# Redesigning a minibinder against a bacterial UPF0033 protein

The target was a bacterial UPF0033 domain-containing protein.

Target sequence: MALKDQTPTETLDVLGRVCPYPLVLTKKQLEKMASGSILKILCDAPASAEDSIPRFAEKQGYEFESVKLEDKGYWELYIKKS

Starting minibinder: SDREIRRWIKEMFDDMGSNGRAYMRRIKRRLRRARSRRERRRIARRAVEILFPGKASDAVVSVFLRWIEAQ

Structure prediction before any mutation:
Amino acid sequence: MALKDQTPTETLDVLGRVCPYPLVLTKKQLEKMASGSILKILCDAPASAEDSIPRFAEKQGYEFESVKLEDKGYWELYIKKS
Amino acid sequence: SDREIRRWIKEMFDDMGSNGRAYMRRIKRRLRRARSRRERRRIARRAVEILFPGKASDAVVSVFLRWIEAQ
Repeated sequence: MALKDQTPTETLDVLGRVCPYPLVLTKKQLEKMASGSILKILCDAPASAEDSIPRFAEKQGYEFESVKLEDKGYWELYIKKS
Repeated sequence: SDREIRRWIKEMFDDMGSNGRAYMRRIKRRLRRARSRRERRRIARRAVEILFPGKASDAVVSVFLRWIEAQ
């Protein structure tokens, strides 16, 4: 089942935030979460949503899914902490 | 230890990708404009507080200053 179809454990709203805050806040939130938890992130910074956050998830070995909401101008990012 | 702190710093900037290089350039520019050791340390402390919330000890700030200046 895709991450976007599962109920997230936590949602992090970083809309309006710019480097380095989207990544810093993502790392901080994940530190508090248990293995197996799903973090949903709302992000409208392109470099964070399309590069730094996905790269961080990949580096950690976490599952990652991105949904770009073109009509709303932001991304919903999903990270499952392993 | 200083080695562990340097690792945290490098990993954070690497994780930011191209944004990390741009952010580093902004910090280095502020440091070049600083007119005293105190001002340079204040700039470094602010950067550490932003990048590593809750970890801005004197030790971490000192390592950060030395690390960023070597880049």

All structures and binding outcomes here were computed, not measured.

## 1. Candidate I5T/M12E/E69R

According to the prediction, I5T/M12E/E69R made the binder far worse at holding the target. In the binder's first helix, M12 had rested against target V24 and K27. Glutamate traded that packing for a salt bridge to K27, probably a poor exchange beside a nonpolar valine. Binder positions 5 and 69 had no lasting target contact before or after. Although binder R26 gained a hydrogen bond to the backbone of target C19, the starting design remained the running best.

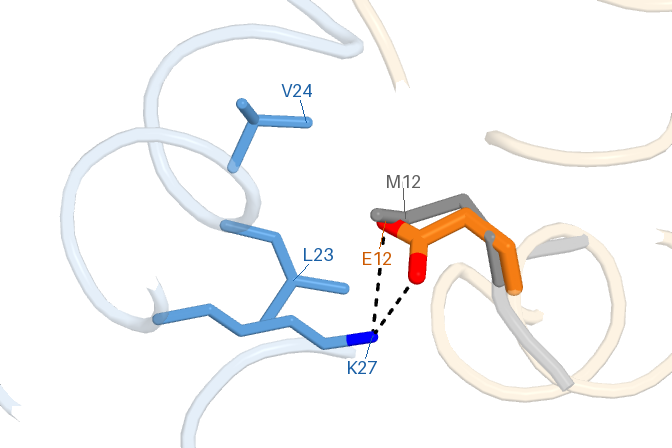
M12E, with the old side chain in gray, the new one in orange and target L23, V24 and K27 in blue. Each close-up shows one of several predicted models, with close polar atoms joined by dashes; some don't hold up in repeat predictions, and the text doesn't count them.

## 2. Candidate M12E/E69R

With M12E/E69R in place, predicted binding fell steeply, so the drop did not require I5T. Binder E12 again paired with target K27, while binder I50 lost its packing against target P20, and binder P53 against target V24. Since position 69 stayed out of steady contact, M12E was the likelier cause.

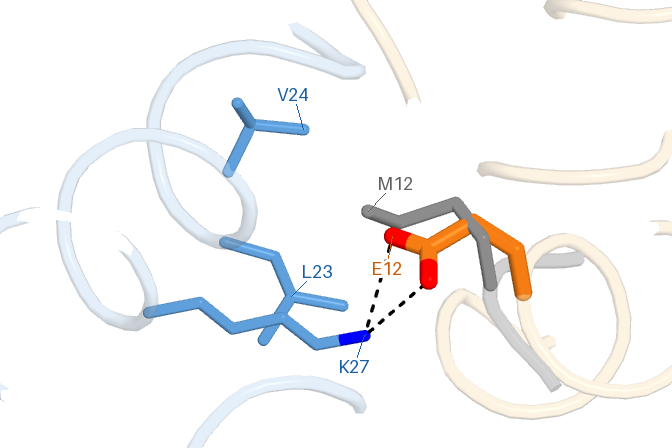
M12E beside target L23, V24 and K27.

## 3. Candidate G17S/Y23R/L51D

The binder with G17S/Y23R/L51D was predicted to be a far weaker hit than the running best. Binder Y23 and L51 had both leaned on target P20, while binder G17 grazed target D51 and R55. The variant could not be placed reliably on the target. Surrounding a nonpolar proline ring with charged side chains may have been to blame.

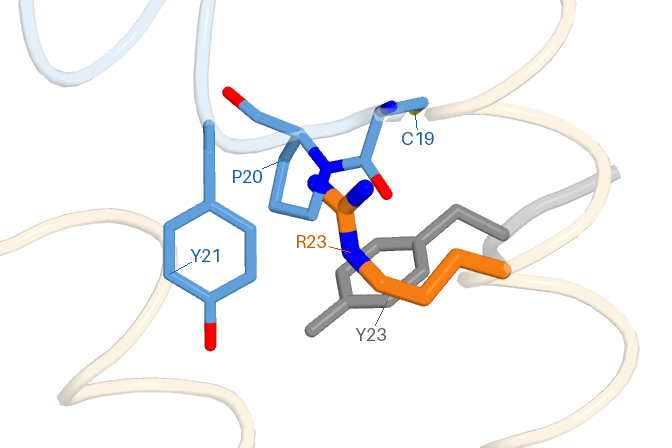
Y23R laid onto the earlier design's pose, near target C19, P20 and Y21.

## 4. Candidate R21V

The expected effect of R21V was that binding got neither stronger nor weaker. At this spot in the binder's second helix, neither arginine nor valine steadily touched the target, which may explain why losing a charge mattered so little. The substitution was not kept.

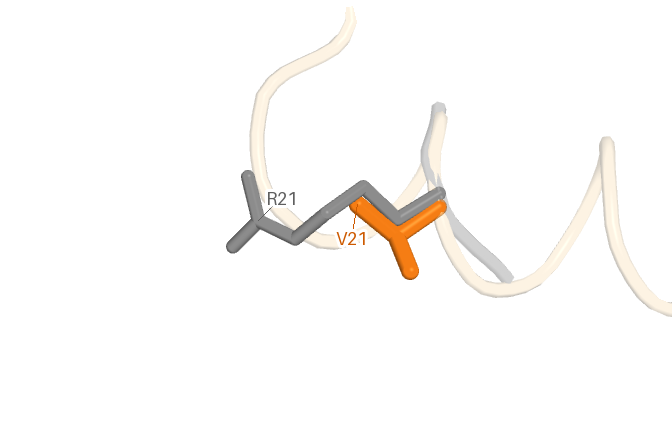
R21V, with no target residue close enough to draw.

## 5. Candidate D15N/M16Y/I50W

Judged against the running best, the D15N/M16Y/I50W variant's modelled hold on the target was far looser. Binder D15 had formed salt bridges with target K27 and K59, which neutral asparagine cannot do. Binder M16 had sat against target P20, and binder I50 against target P20 and Y21, where bulkier rings might not fit. No trustworthy pose emerged, and the effects of charge and size could not be separated.

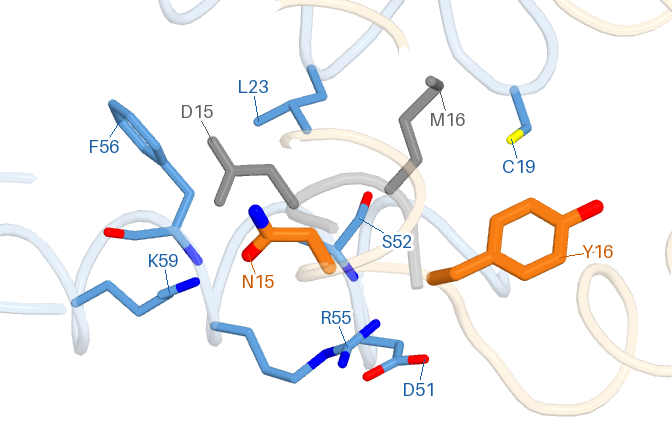
D15N/M16Y with target residues including C19, L23, R55, F56 and K59.

## 6. Candidate D15Y/G17I/N19Q

The D15Y/G17I/N19Q change greatly decreased the binder's predicted affinity for the target. It removed the acid that paired with target K27 and K59, put a branched side chain on a loop glycine near target D51 and R55, and lengthened the residue touching target C19. The variant's placement was uncertain, but lost charge pairing and a crowded loop were both plausible causes.

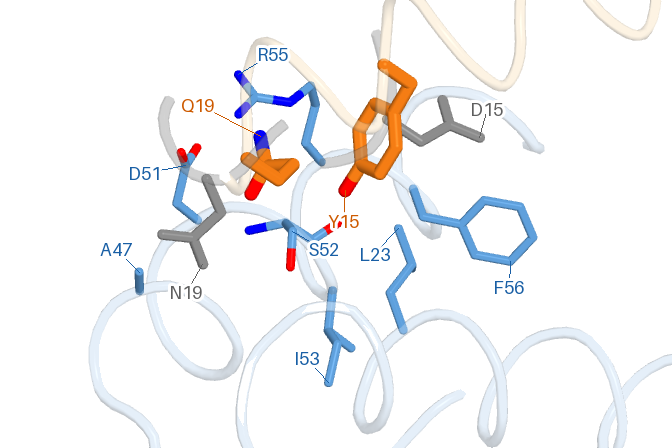
D15Y/N19Q laid onto the earlier design's pose, with target residues including A47, D51, R55 and F56.

## 7. Candidate N19D

According to the prediction, N19D made the binder better at holding the target. Aspartate, nearly the same shape as asparagine, kept this second-helix position against target C19, and binder M12 gained packing against target L23. The contacts did not reveal why the added charge would help. N19D was carried forward in the new running best.

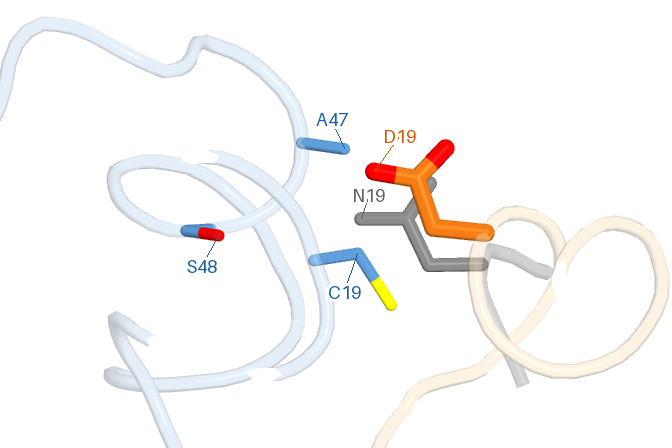
N19D beside target C19, A47 and S48.

## 8. Candidate I50F/L51R/P53D

With I50F/L51R/P53D in place, computed binding fell sharply. In the binder's third helix, I50 had covered target P20 and Y21, and L51 had met target P20. In the following loop, binder P53 had lain against target V24 and K28. The variant had no dependable pose, perhaps because its new charges suited this largely nonpolar patch poorly.

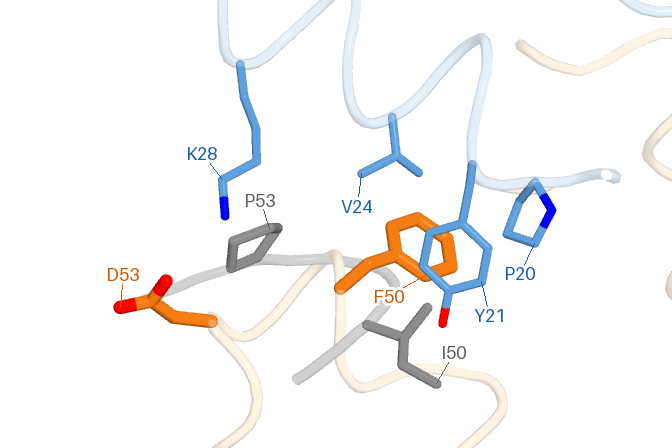
I50F/P53D with target P20, Y21, V24 and K28.

## 9. Candidate D14R/D15K/D19T

The binder with D14R/D15K/D19T was modelled as a much weaker hit than the running best. Binder D14 and D15 had made backbone hydrogen bonds to target R55, with D15 also bridging target K27 and K59, and binder D19 had touched target C19. How the variant would sit was unclear, but turning acids into bases beside so much positive charge probably caused repulsion.

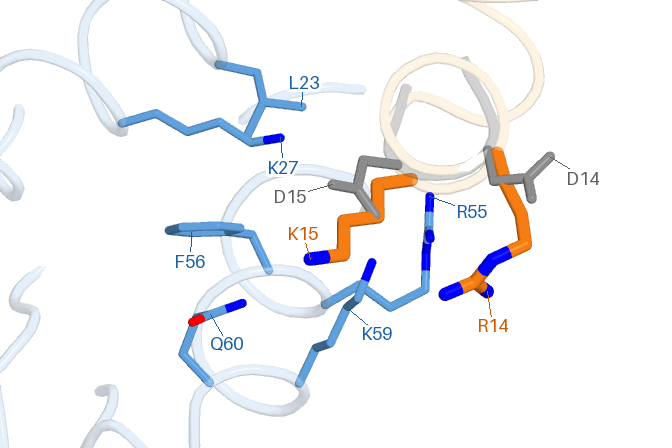
D14R/D15K laid onto the earlier design's pose, with target residues including K27, R55 and K59.

## 10. Candidate S18P/D19Q/A47N

The predicted effect of S18P/D19Q/A47N was that binding got stronger. The longer binder Q19 kept the contact with target C19 and also reached target A47. Binder P18 brushed target D51, where serine had made no steady contact, and may have stiffened the start of the second helix. The binder's own position 47 stayed off the interface, and binder M12 lost its packing against target L23. All three substitutions entered the running best, with no way to credit just one.

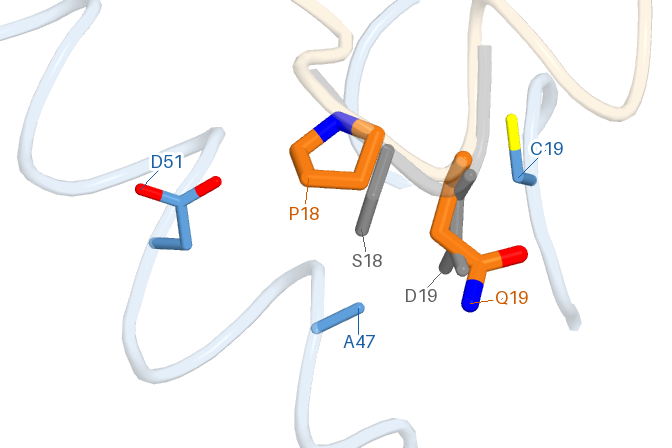
S18P/D19Q near target C19, A47 and D51.

## 11. Candidate P18D/P53K

Next to the running best, the P18D/P53K variant's predicted grip was much looser. Binder position 18 had been close to target D51, and binder P53 had nestled against target V24 and K28. Each substitution therefore risked placing like charges together, although without a reliable pose that remained an inference.

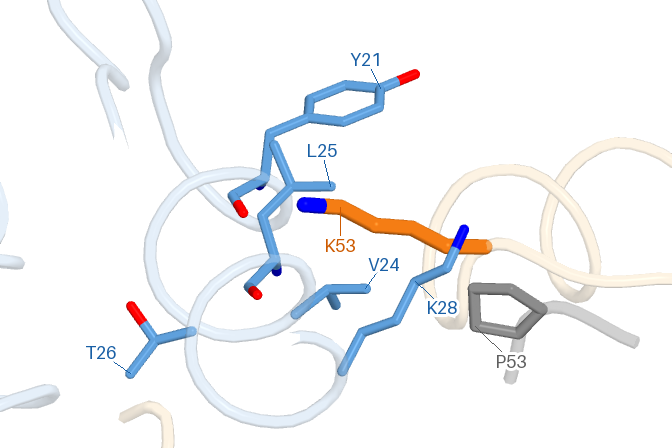
P53K laid onto the earlier design's pose, with target residues including Y21, V24 and K28.

## 12. Candidate D2R

The D2R change left the binder's computed affinity about the same. At the start of its first helix, neither side chain made lasting contact with the target, so the charge reversal was presumably too remote to matter. The running best kept D2.

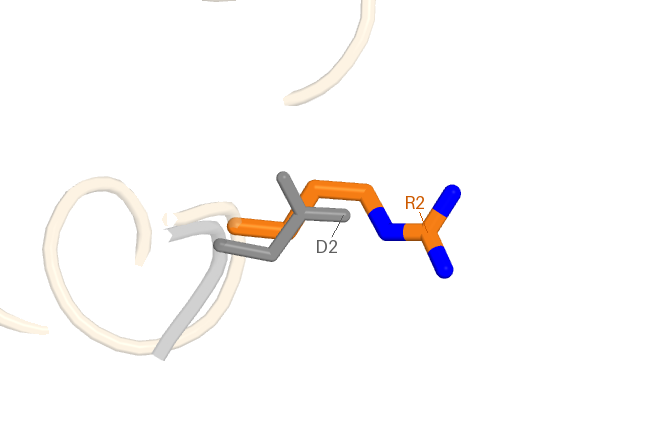
D2R, with no target residue near enough to show.

## 13. Candidate E11D/Y23M

According to the prediction, E11D/Y23M improved the binder's hold on the target. Binder E11 had only skimmed target K59, whereas the shorter D11 formed a salt bridge with it. Binder M23 took over tyrosine's place against target P20, where a flexible nonpolar chain may have fitted more easily.

Elsewhere, binder D15 gained packing against target F56 and binder I50 against target P20, while binder D14 lost its backbone hydrogen bond to target R55. Both substitutions were carried forward, their separate contributions unknown.

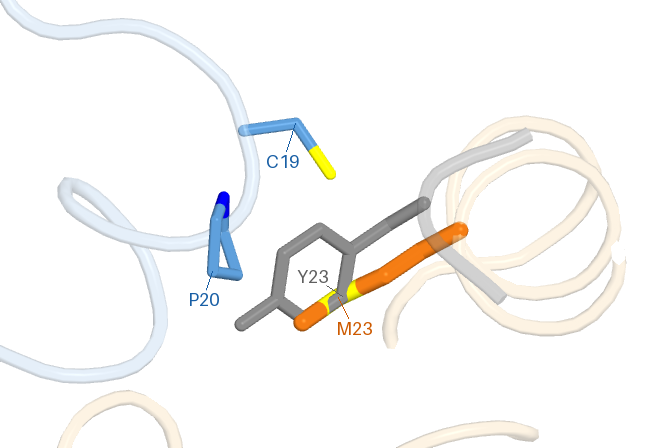
Y23M beside target C19 and P20.

## 14. Candidate D11E/M12E/N47A

With D11E/M12E/N47A in place, modelled binding dropped a long way. In the running best, binder M12 lay across target L23, V24 and K27; glutamate engaged only K27, through packing and a salt bridge. Binder D15 also lost its contact with target F56. Because binder E11 still paired with target K59 and binder position 47 remained out of contact, the lost nonpolar packing was the leading suspect.

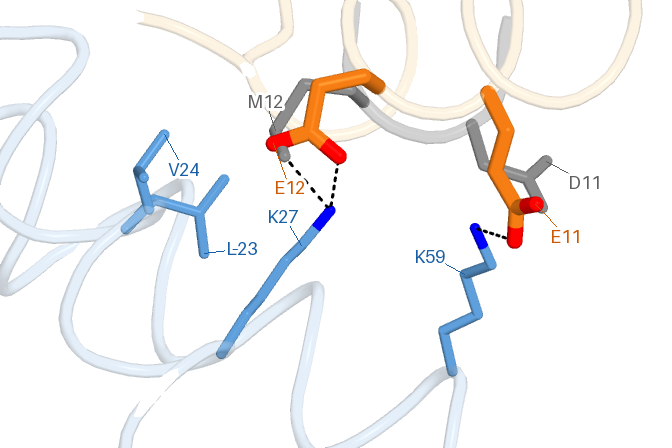
D11E/M12E with target L23, V24, K27 and K59.

## 15. Candidate L51I

The binder with L51I was predicted to be a weaker hit than the running best. Leucine had pressed against target P20, but isoleucine merely grazed target V24. The two are the same size and similarly nonpolar, which suggested that shape mattered: isoleucine branches closer to the backbone. L51 stayed.

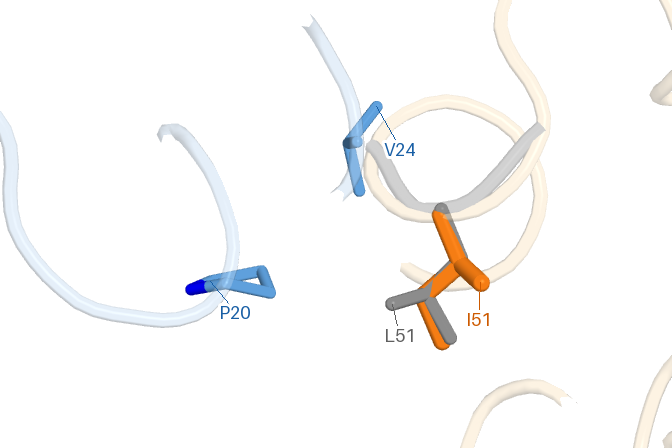
L51I near target P20 and V24.

## 16. Candidate D11E/M12E/P18S

The expected effect of D11E/M12E/P18S was far weaker binding. Binder E12 once more paired with target K27 at the cost of packing against target L23 and V24. This time binder position 11 also lost its salt bridge to target K59, binder S18 made no steady contact, and binder D15 came away from target F56. M12E had now accompanied a large loss in varied combinations, though never tested alone.

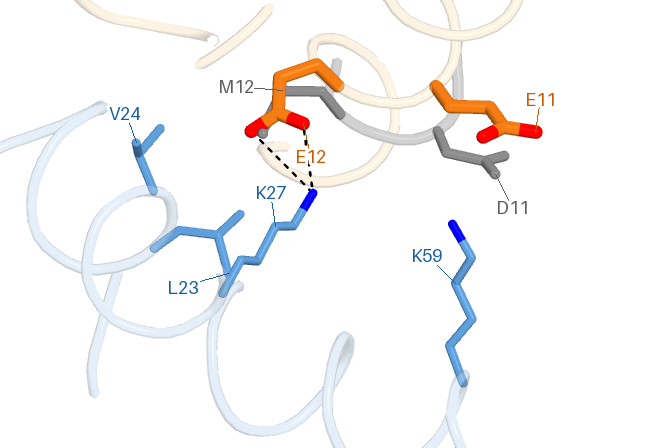
D11E/M12E beside target L23, V24, K27 and K59.

## 17. Candidate M12Y/G17W/Q19F

Judged against the running best, the M12Y/G17W/Q19F variant's computed hold was far looser. Aromatic rings replaced the methionine on target L23, V24 and K27, the glycine near target D51 and R55, and the glutamine on target C19 and A47. No convincing bound arrangement was found, possibly because the interface lacked room for so much bulk.

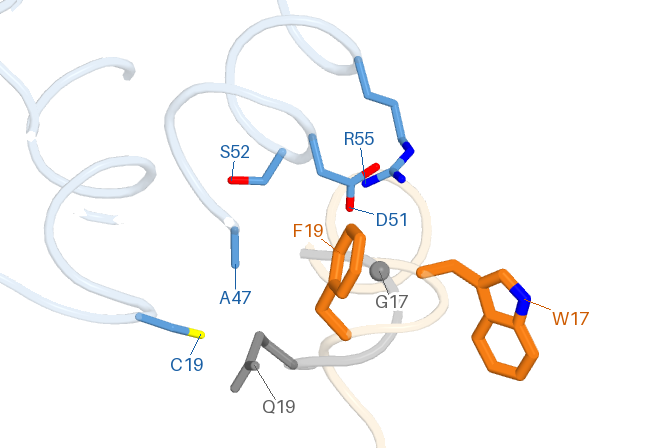
G17W/Q19F laid onto the earlier design's pose, with target residues including C19, A47, D51 and R55.

## 18. Candidate L51V

The L51V change decreased the binder's predicted affinity for the target. The shorter valine made only glancing contact with target P20 and V24, and binder P53 lost its packing against target K28. Like isoleucine, valine branches near the backbone and apparently could not match leucine's reach, so it was not kept.

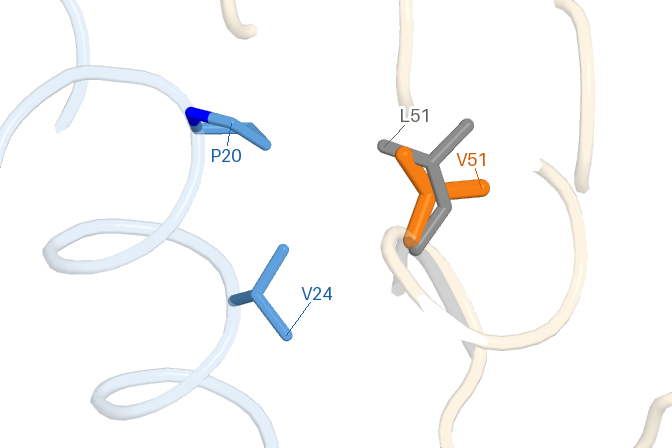
L51V near target P20 and V24.

## The final design

The overall best was candidate 13, which differed from the start by E11D/S18P/N19Q/Y23M/A47N. It was predicted to bind far better than the starting design, and its interface was modelled with confidence.

Final sequence: SDREIRRWIKDMFDDMGPQGRAMMRRIKRRLRRARSRRERRRIARRNVEILFPGKASDAVVSVFLRWIEAQ

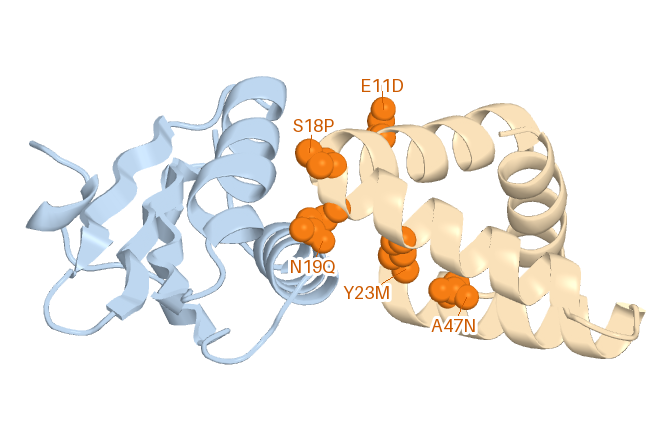
The final complex, with the target in pale blue, the binder in pale orange and side chains that differ from the start as orange spheres.

## What this target wants from a binder

The predictions favor nonpolar side chains over the target's stretch from C19 to V24. In the final design, binder M16, M23, I50 and L51 gathered around target P20, with M16 also meeting target C19 and I50 target Y21. Binder M12 covered target L23, V24 and K27, and binder P53 rested on target V24 and K28. The most direct evidence on fit came from binder position 51, where leucine outperformed both isoleucine and valine.

Beside that patch, they favor acids facing the target's lysines: binder D15 between target K27 and K59, and binder D11 at target K59. At binder position 19, next to target C19, aspartate improved on asparagine, and glutamine, which also reached target A47, was part of a further gain alongside binder P18 and N47.

The predictions disfavor glutamate at binder position 12 despite its salt bridge, bases at 14 and 15, charges at 23, 51 and 53, and added bulk at 16, 17 and 50. These warnings all came from combined substitutions, so they are less certain for any single position.